The target is a helix-turn-helix transcriptional regulator from Bifidobacterium adolescentis, and the binder is an antibody Fv.

Target sequence: MQIIGYMTSHRKQHLEATDVAREFGYGREHFCRLFRKATGKTFKEFLTDLRLDDACRKLSGSSVSIASIARECGFPDTRALQTAVQRKYGIRAQEYRERYENRN

Starting heavy and light chains, each numbered sequentially from its own first residue: VH: QVQLQQSGADLVRPGASVKLSCTASGFSVSGYWMHWVKQRPEQGLEWIGRINAGNGEIKYAPKFQDKATLTADTSSNTAYLQLSSLTSEDTAVYYCGRIQPGDSWGQGTTLTVSS VL: DIVMTQSQKLMSTSVGDRVSITCKASQIVTSSLAWYQQKPGQSPKPLIYLGNKRHTGVPDRFTGSGSGTDFTLTINNVQSDDLADYFCLQHSSLPFTFGAGTKLELK

Modelled complex:
Amino acid sequence: MQIIGYMTSHRKQHLEATDVAREFGYGREHFCRLFRKATGKTFKEFLTDLRLDDACRKLSGSSVSIASIARECGFPDTRALQTAVQRKYGIRAQEYRERYENRN
Amino acid sequence: QVQLQQSGADLVRPGASVKLSCTASGFSVSGYWMHWVKQRPEQGLEWIGRINAGNGEIKYAPKFQDKATLTADTSSNTAYLQLSSLTSEDTAVYYCGRIQPGDSWGQGTTLTVSS
Amino acid sequence: DIVMTQSQKLMSTSVGDRVSITCKASQIVTSSLAWYQQKPGQSPKPLIYLGNKRHTGVPDRFTGSGSGTDFTLTINNVQSDDLADYFCLQHSSLPFTFGAGTKLELK
């Protein structure tokens, strides 16, 4: 789906369902229904998952601060990143880093 | 060191219920998603559900919603899987795991349901 | 439910070979894809997380690749100790689902 490619490319920026719907010529309600049918997720859930993938890669592959990772990955703040990590993995971002850190 | 110690093998009759245990050491079950997975040789691995004892959240796979009950006891640091109305289809090895369904796995509990 | 398909149930190989085990998701799972190794009588052992990151202690001859729906576990320079079952897992959407597994055996 071209919409998913667009979200992947722009995931670090402020991105709203309304703006993406307009970009692809959809009304908002139609876009939201189509998006959920195609992906099984709301727009915001899917965007959070893309941002969380990036954040988890930075947590496991760098020493960049958790606050900086949140900003770099497009989370509104550090708490949003922590909430996303906790919802998905049941742990805080620092514990994710310690558990999955891959150093040579 | 993180360890998950599961209860021993069990042989039970059809129609009964059983409660399997998974005791954690090296971490508190209240801080993690604790997952349960069923394994049968020909049906592979099936995710049963997960529980976070700290916030009380529980999620089940739809297939197991009427079969399985997940509980946890923070004072004994133990997660439990209760299986009800047992049939031969419940004969399997059951694993507990934590975080994503198994960055650490228990050793497994073999359950045999036979008349 | 997201169906995870491992199209090859059994692969025969020789020590020193390079093998590739595939896993395809019926929907996008982004990088929420893990690989596990299981030997007879043992619990699954984690190999790969986030589609391509090795767990601590996993030899670098194990490589994960792919994203979205198409994922590959590659084992370079296969050793006799690598003969096992290999499963993928998606943890992007509930319920979490596993591939049916690929058994790696010696020719």

The structures here are computed models, and whether each change strengthens or weakens binding is likewise a computational prediction that no measurement has confirmed.

The first round tests the light-chain substitution S32Q in CDR-L1. In the parent sequence, S32 hydrogen-bonds to target K88. The change is predicted to be deleterious, so the parent sequence stands. The model gives Q32 no reliable placement, so its contacts cannot be read. One plausible reason is size: glutamine is longer than serine and may not fit where the small hydroxyl side chain did.

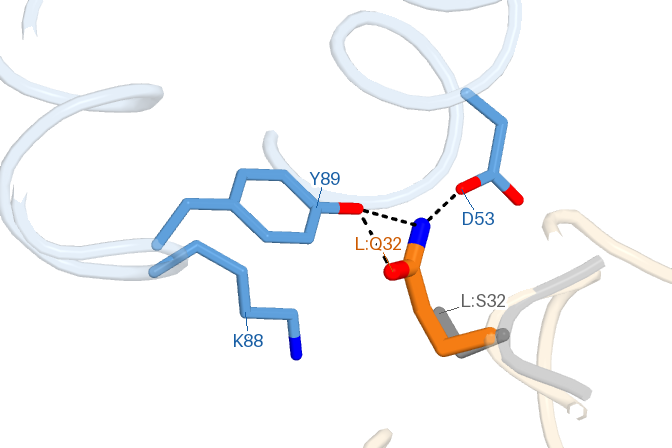
Light-chain S32Q with target residues D53, K88 and Y89; the old side chain is gray, the new one orange and the target blue. The close-ups each come from a single predicted structure, whose polar contacts are dashed; the discussion ignores those that don't recur across predictions.

The next substitution is light-chain Y49T, at a framework position that touches the target directly. Y49 packs against target S60 and Y100, and its side chain hydrogen-bonds to the backbone of Y100. Replacing it is expected to reduce affinity, and Y49 is kept. T49 still rests on Y100 but loses S60 and the hydrogen bond. Elsewhere, heavy-chain P101 picks up target Y89 and Y96, while heavy-chain I99 loses Y89 and heavy-chain D103 loses its salt bridge with target R99. Threonine is smaller and not aromatic, which probably leaves this surface less well covered.

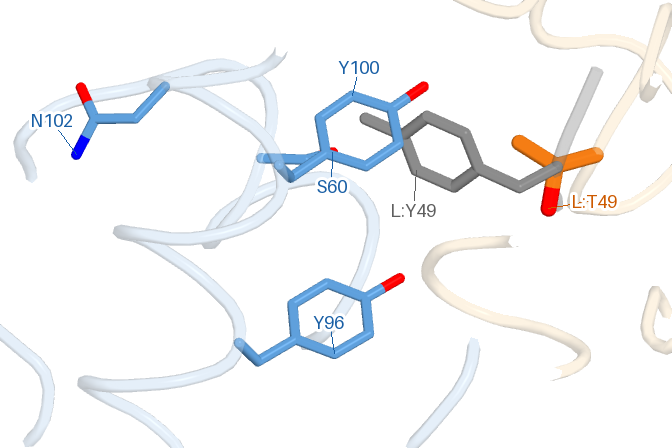
Light-chain Y49T beside target residues S60, Y96, Y100 and N102.

Light-chain S92R, in CDR-L3, comes next. S92 makes two kinds of hydrogen bond to target K41, one from its backbone and one from its side chain. The substitution is predicted to be strongly deleterious, and the parent sequence is unchanged. R92 has no dependable position in the model. The likely problem is charge, since arginine brings a second positive group close to a lysine.

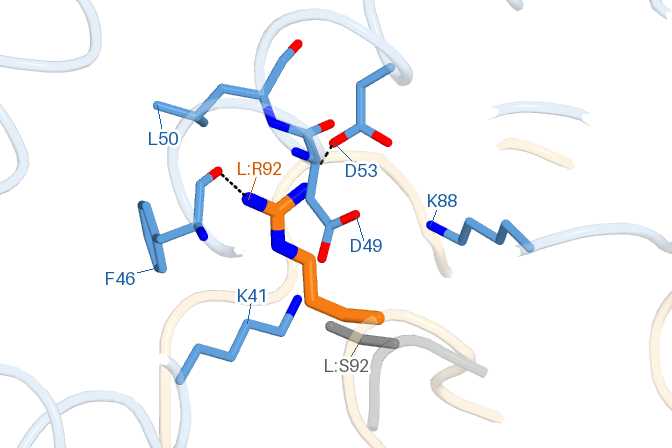
Light-chain S92R with target residues K41, F46, D49, L50, D53 and K88.

The fourth round moves to CDR-H1 with heavy-chain Y32F, which removes only a hydroxyl group. Y32 packs against target I91 and E95 and hydrogen-bonds to E95. The predicted effect is neutral, and the parent sequence keeps its tyrosine. F32 holds on to I91 but no longer contacts E95. The hydrogen bond therefore seems to add little here, perhaps because the aromatic ring supplies most of what the position offers.

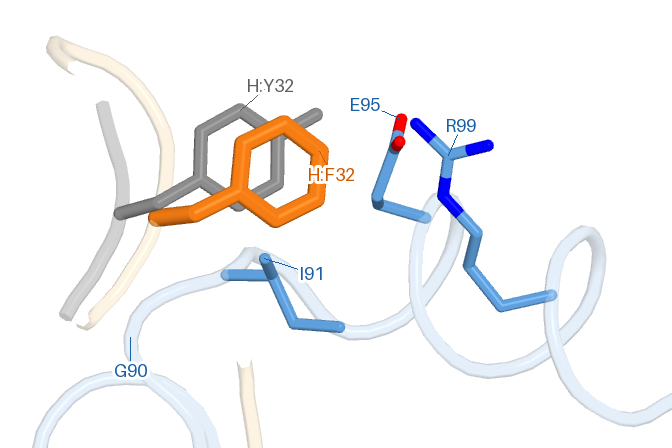
Heavy-chain Y32F and target residues G90, I91, E95 and R99.

Heavy-chain R50G strips the whole side chain from a CDR-H2 position. R50 lies near target R87 and K88 but makes only slight contact with them. Even so, the substitution is expected to reduce affinity by a large margin, and R50 stays. The model does not place G50 with any confidence. The contacts do not explain so large a loss, particularly as R50 sits near two residues of its own charge.

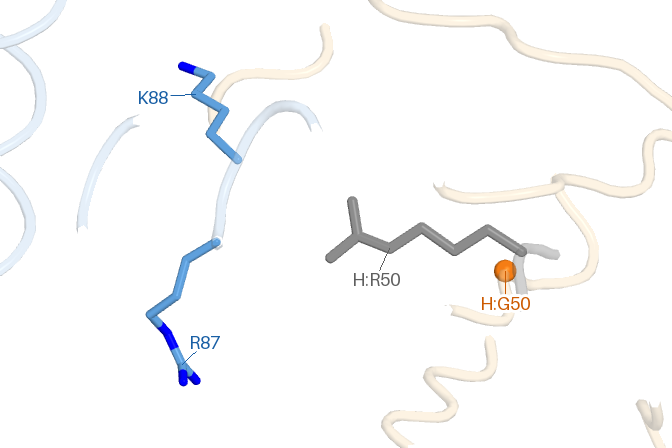
Heavy-chain R50G near target residues R87 and K88.

In CDR-H3, heavy-chain Q100E exchanges a neutral side chain for a negative one of similar size. Q100 has only glancing contact with target Y89 and Y100. The prediction is deleterious, and Q100 remains. This is despite several new contacts: E100 packs against Y89 and hydrogen-bonds to Y96 and Y100, and heavy-chain P101 now reaches Y89, I91 and Y96. Against these, heavy-chain W33 loses its hydrogen bond to the backbone of R87, I99 loses Y89, and D103 loses its salt bridge with R99. Those losses may outweigh the gains, but the contacts alone do not settle it.

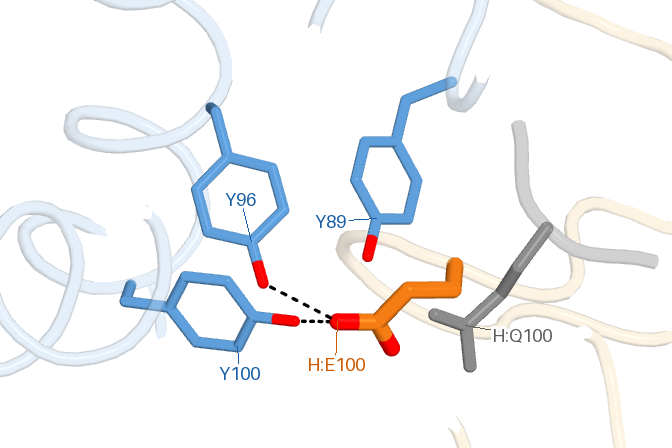
Heavy-chain Q100E with target residues Y89, Y96 and Y100.

Light-chain H91N changes a CDR-L3 residue that packs against target Y89. It is predicted to make no real difference, so H91 is retained. N91 only grazes K88 and Y89. Meanwhile, heavy-chain Q100 gains a hydrogen bond to Y100, and light-chain L50 gains packing against D53. These distant gains may offset the weaker local contact, which would make the position fairly tolerant of a smaller polar side chain.

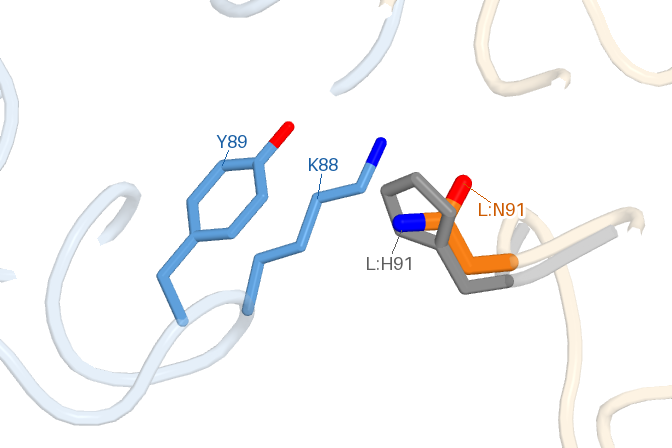
Light-chain H91N with target residues K88 and Y89.

Light-chain L50N puts a polar side chain into CDR-L2. L50 packs against target C56 and R57, and its backbone hydrogen-bonds to R57. The substitution is expected to reduce affinity, and leucine stays in the parent sequence. N50 gains a hydrogen bond to Y96 but gives up all of the leucine's contacts, and neighboring light-chain N52 loses its hydrogen bond to R57. The new polar contact apparently does not make up for the lost nonpolar packing.

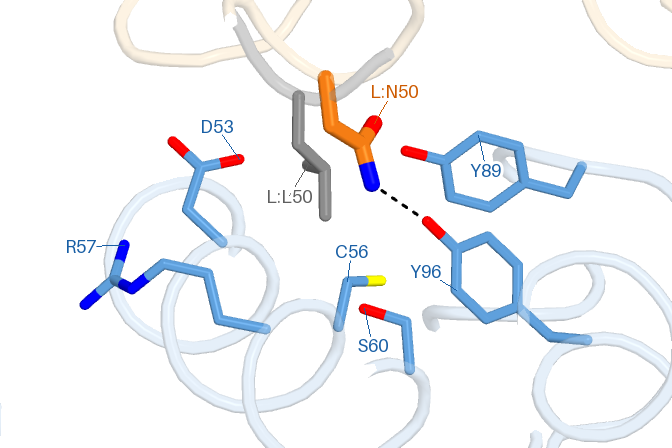
Light-chain L50N with target residues D53, C56, R57, S60, Y89 and Y96.

Heavy-chain I99V shortens a nonpolar side chain in CDR-H3. I99 packs against target Y89 and I91. Modest as the change looks, it is predicted to be deleterious, and isoleucine is kept. V99 still meets Y89 and adds Y100 but no longer reaches I91. The smaller side chain may simply fill the space less well.

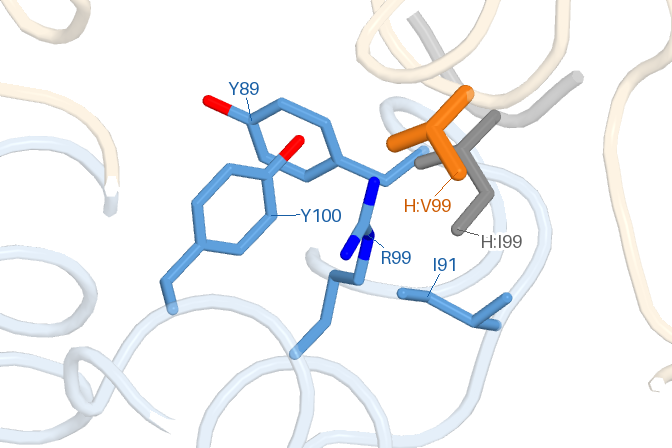
Heavy-chain I99V with target residues Y89, I91, R99 and Y100.

The same position is then taken in the other direction with heavy-chain I99W, which replaces the contacts with Y89 and I91 by whatever a large aromatic can make. This too is expected to reduce affinity, and I99 remains. W99 settles into no lasting contact with the target. Taken with the valine result, this suggests that the site suits a side chain of intermediate size.

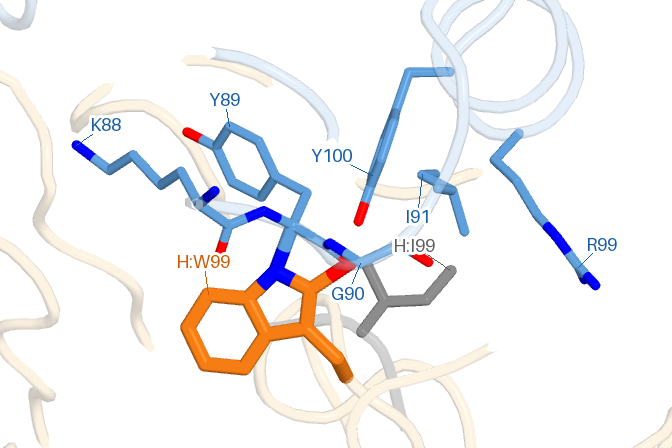
Heavy-chain I99W with target residues K88, Y89, G90, I91, R99 and Y100.

Heavy-chain D103F replaces an acid in CDR-H3 with an aromatic. D103 packs against target R99 and forms a salt bridge with it. The substitution is predicted to be strongly deleterious, and D103 stays. F103 has no trustworthy placement in the model. The plainest inference is that phenylalanine has no negative charge to offer an arginine.

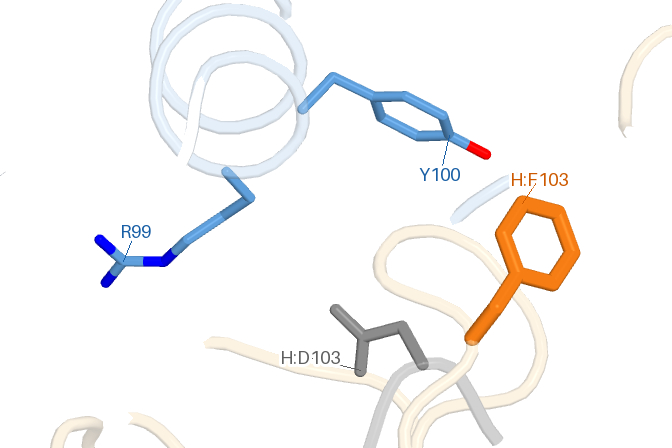
Heavy-chain D103F with target residues R99 and Y100.

Light-chain L50T returns to the CDR-L2 leucine that packs against C56 and R57 and hydrogen-bonds to R57 through its backbone. Threonine is smaller and more polar. The prediction is again deleterious, so L50 stays. T50 makes only faint contact with Y96, and N52 once more loses its hydrogen bond to R57. Both replacements tried here give up nonpolar packing, which is probably what the position needs.

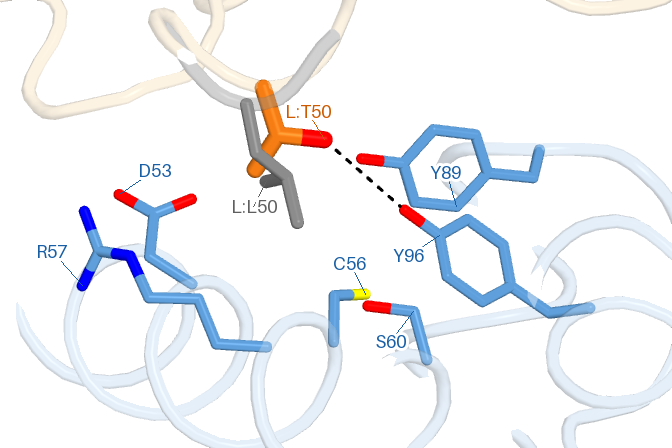
Light-chain L50T with target residues D53, C56, R57, S60, Y89 and Y96.

Heavy-chain W33F exchanges one aromatic for a smaller one in CDR-H1. W33 packs against target Y89 and G90, and its side chain hydrogen-bonds to the backbone of R87. The substitution is predicted to be beneficial, and F33 enters the parent sequence. F33 keeps the packing on Y89 and G90 without the hydrogen bond, while light-chain Y49 gains one to S60. A smaller aromatic may fit this spot better, with the bond to R87 contributing little.

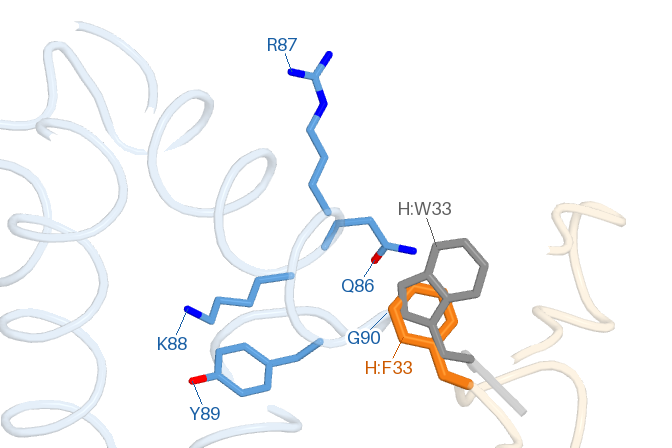
Heavy-chain W33F with target residues Q86, R87, K88, Y89 and G90.

With F33 in place, light-chain K53Q alters a CDR-L2 residue that makes only slight contact with target R57 and S60. It is expected to enhance affinity, and Q53 joins F33 in the parent sequence. Q53 packs against R57. Heavy-chain R98 also gains packing on R99, and P101 gains Y89 and I91, although light-chain L50 and N52 both lose hydrogen bonds to R57. Removing a positive charge beside an arginine is the likeliest benefit.

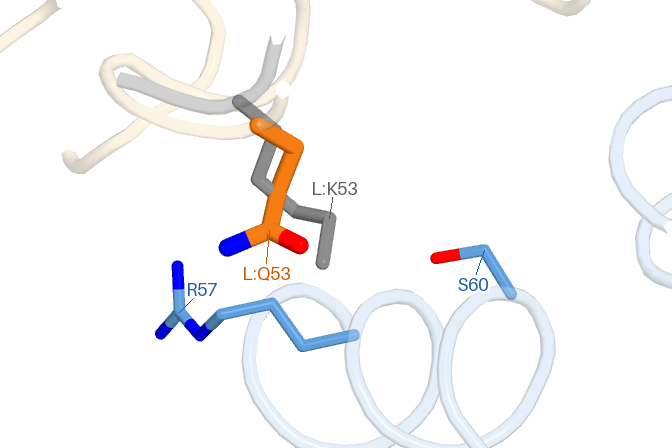
Light-chain K53Q with target residues R57 and S60.

Light-chain S31R, in CDR-L1, is tested on the parent sequence carrying both F33 and Q53. S31 packs against target D53, hydrogen-bonds to it through its backbone, and hydrogen-bonds to R57. The change is predicted to be deleterious, and S31 is kept. R31 preserves both contacts with D53 but loses the hydrogen bond to R57. Placing another positive charge near R57 probably hurts.

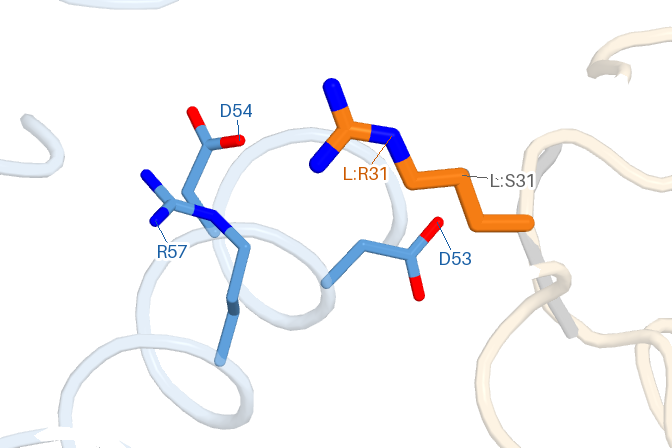
Light-chain S31R with target residues D53, D54 and R57.

The best design overall is therefore the starting antibody with heavy-chain W33F and light-chain K53Q. Each is predicted to help when added, and together they are expected to improve affinity by a large margin over the start.

Final heavy and light chains: VH: QVQLQQSGADLVRPGASVKLSCTASGFSVSGYFMHWVKQRPEQGLEWIGRINAGNGEIKYAPKFQDKATLTADTSSNTAYLQLSSLTSEDTAVYYCGRIQPGDSWGQGTTLTVSS VL: DIVMTQSQKLMSTSVGDRVSITCKASQIVTSSLAWYQQKPGQSPKPLIYLGNQRHTGVPDRFTGSGSGTDFTLTINNVQSDDLADYFCLQHSSLPFTFGAGTKLELK

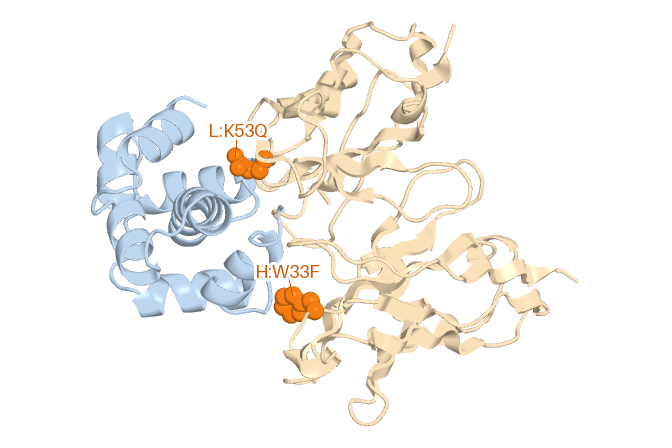
The whole complex, with the target in pale blue, the binder in pale orange, and heavy-chain F33 and light-chain Q53 as orange spheres.

On the heavy chain, the predictions favor a mid-sized aromatic at position 33, against target Y89 and G90, and an aromatic at 32, where the hydroxyl looks optional. Position 99 favors isoleucine over both valine and tryptophan. At 103, aspartate is strongly preferred to phenylalanine, though its salt bridge with R99 is absent from the final model, so charge may not be the whole story. There P101 packs against Y89, I91, Y96 and Y100, a contact worth preserving, although no substitution tests it.

On the light chain, the predictions favor leucine at 50 for nonpolar packing on C56 and R57, tyrosine at 49 over S60 and Y100, and small serines at 31, 32 and 92, facing D53 and R57, K88, and K41 respectively. Position 91 appears more forgiving.

The clearest thing to avoid is extra positive charge near K41 or R57: arginine is unfavorable at light-chain 92 and 31, and losing the lysine at 53 helps. This is not a rule for the whole surface, because removing heavy-chain R50, near R87 and K88, is predicted to be very costly for reasons the contacts do not show. Nor do added contacts guarantee a gain, as Q100E and L50N both illustrate.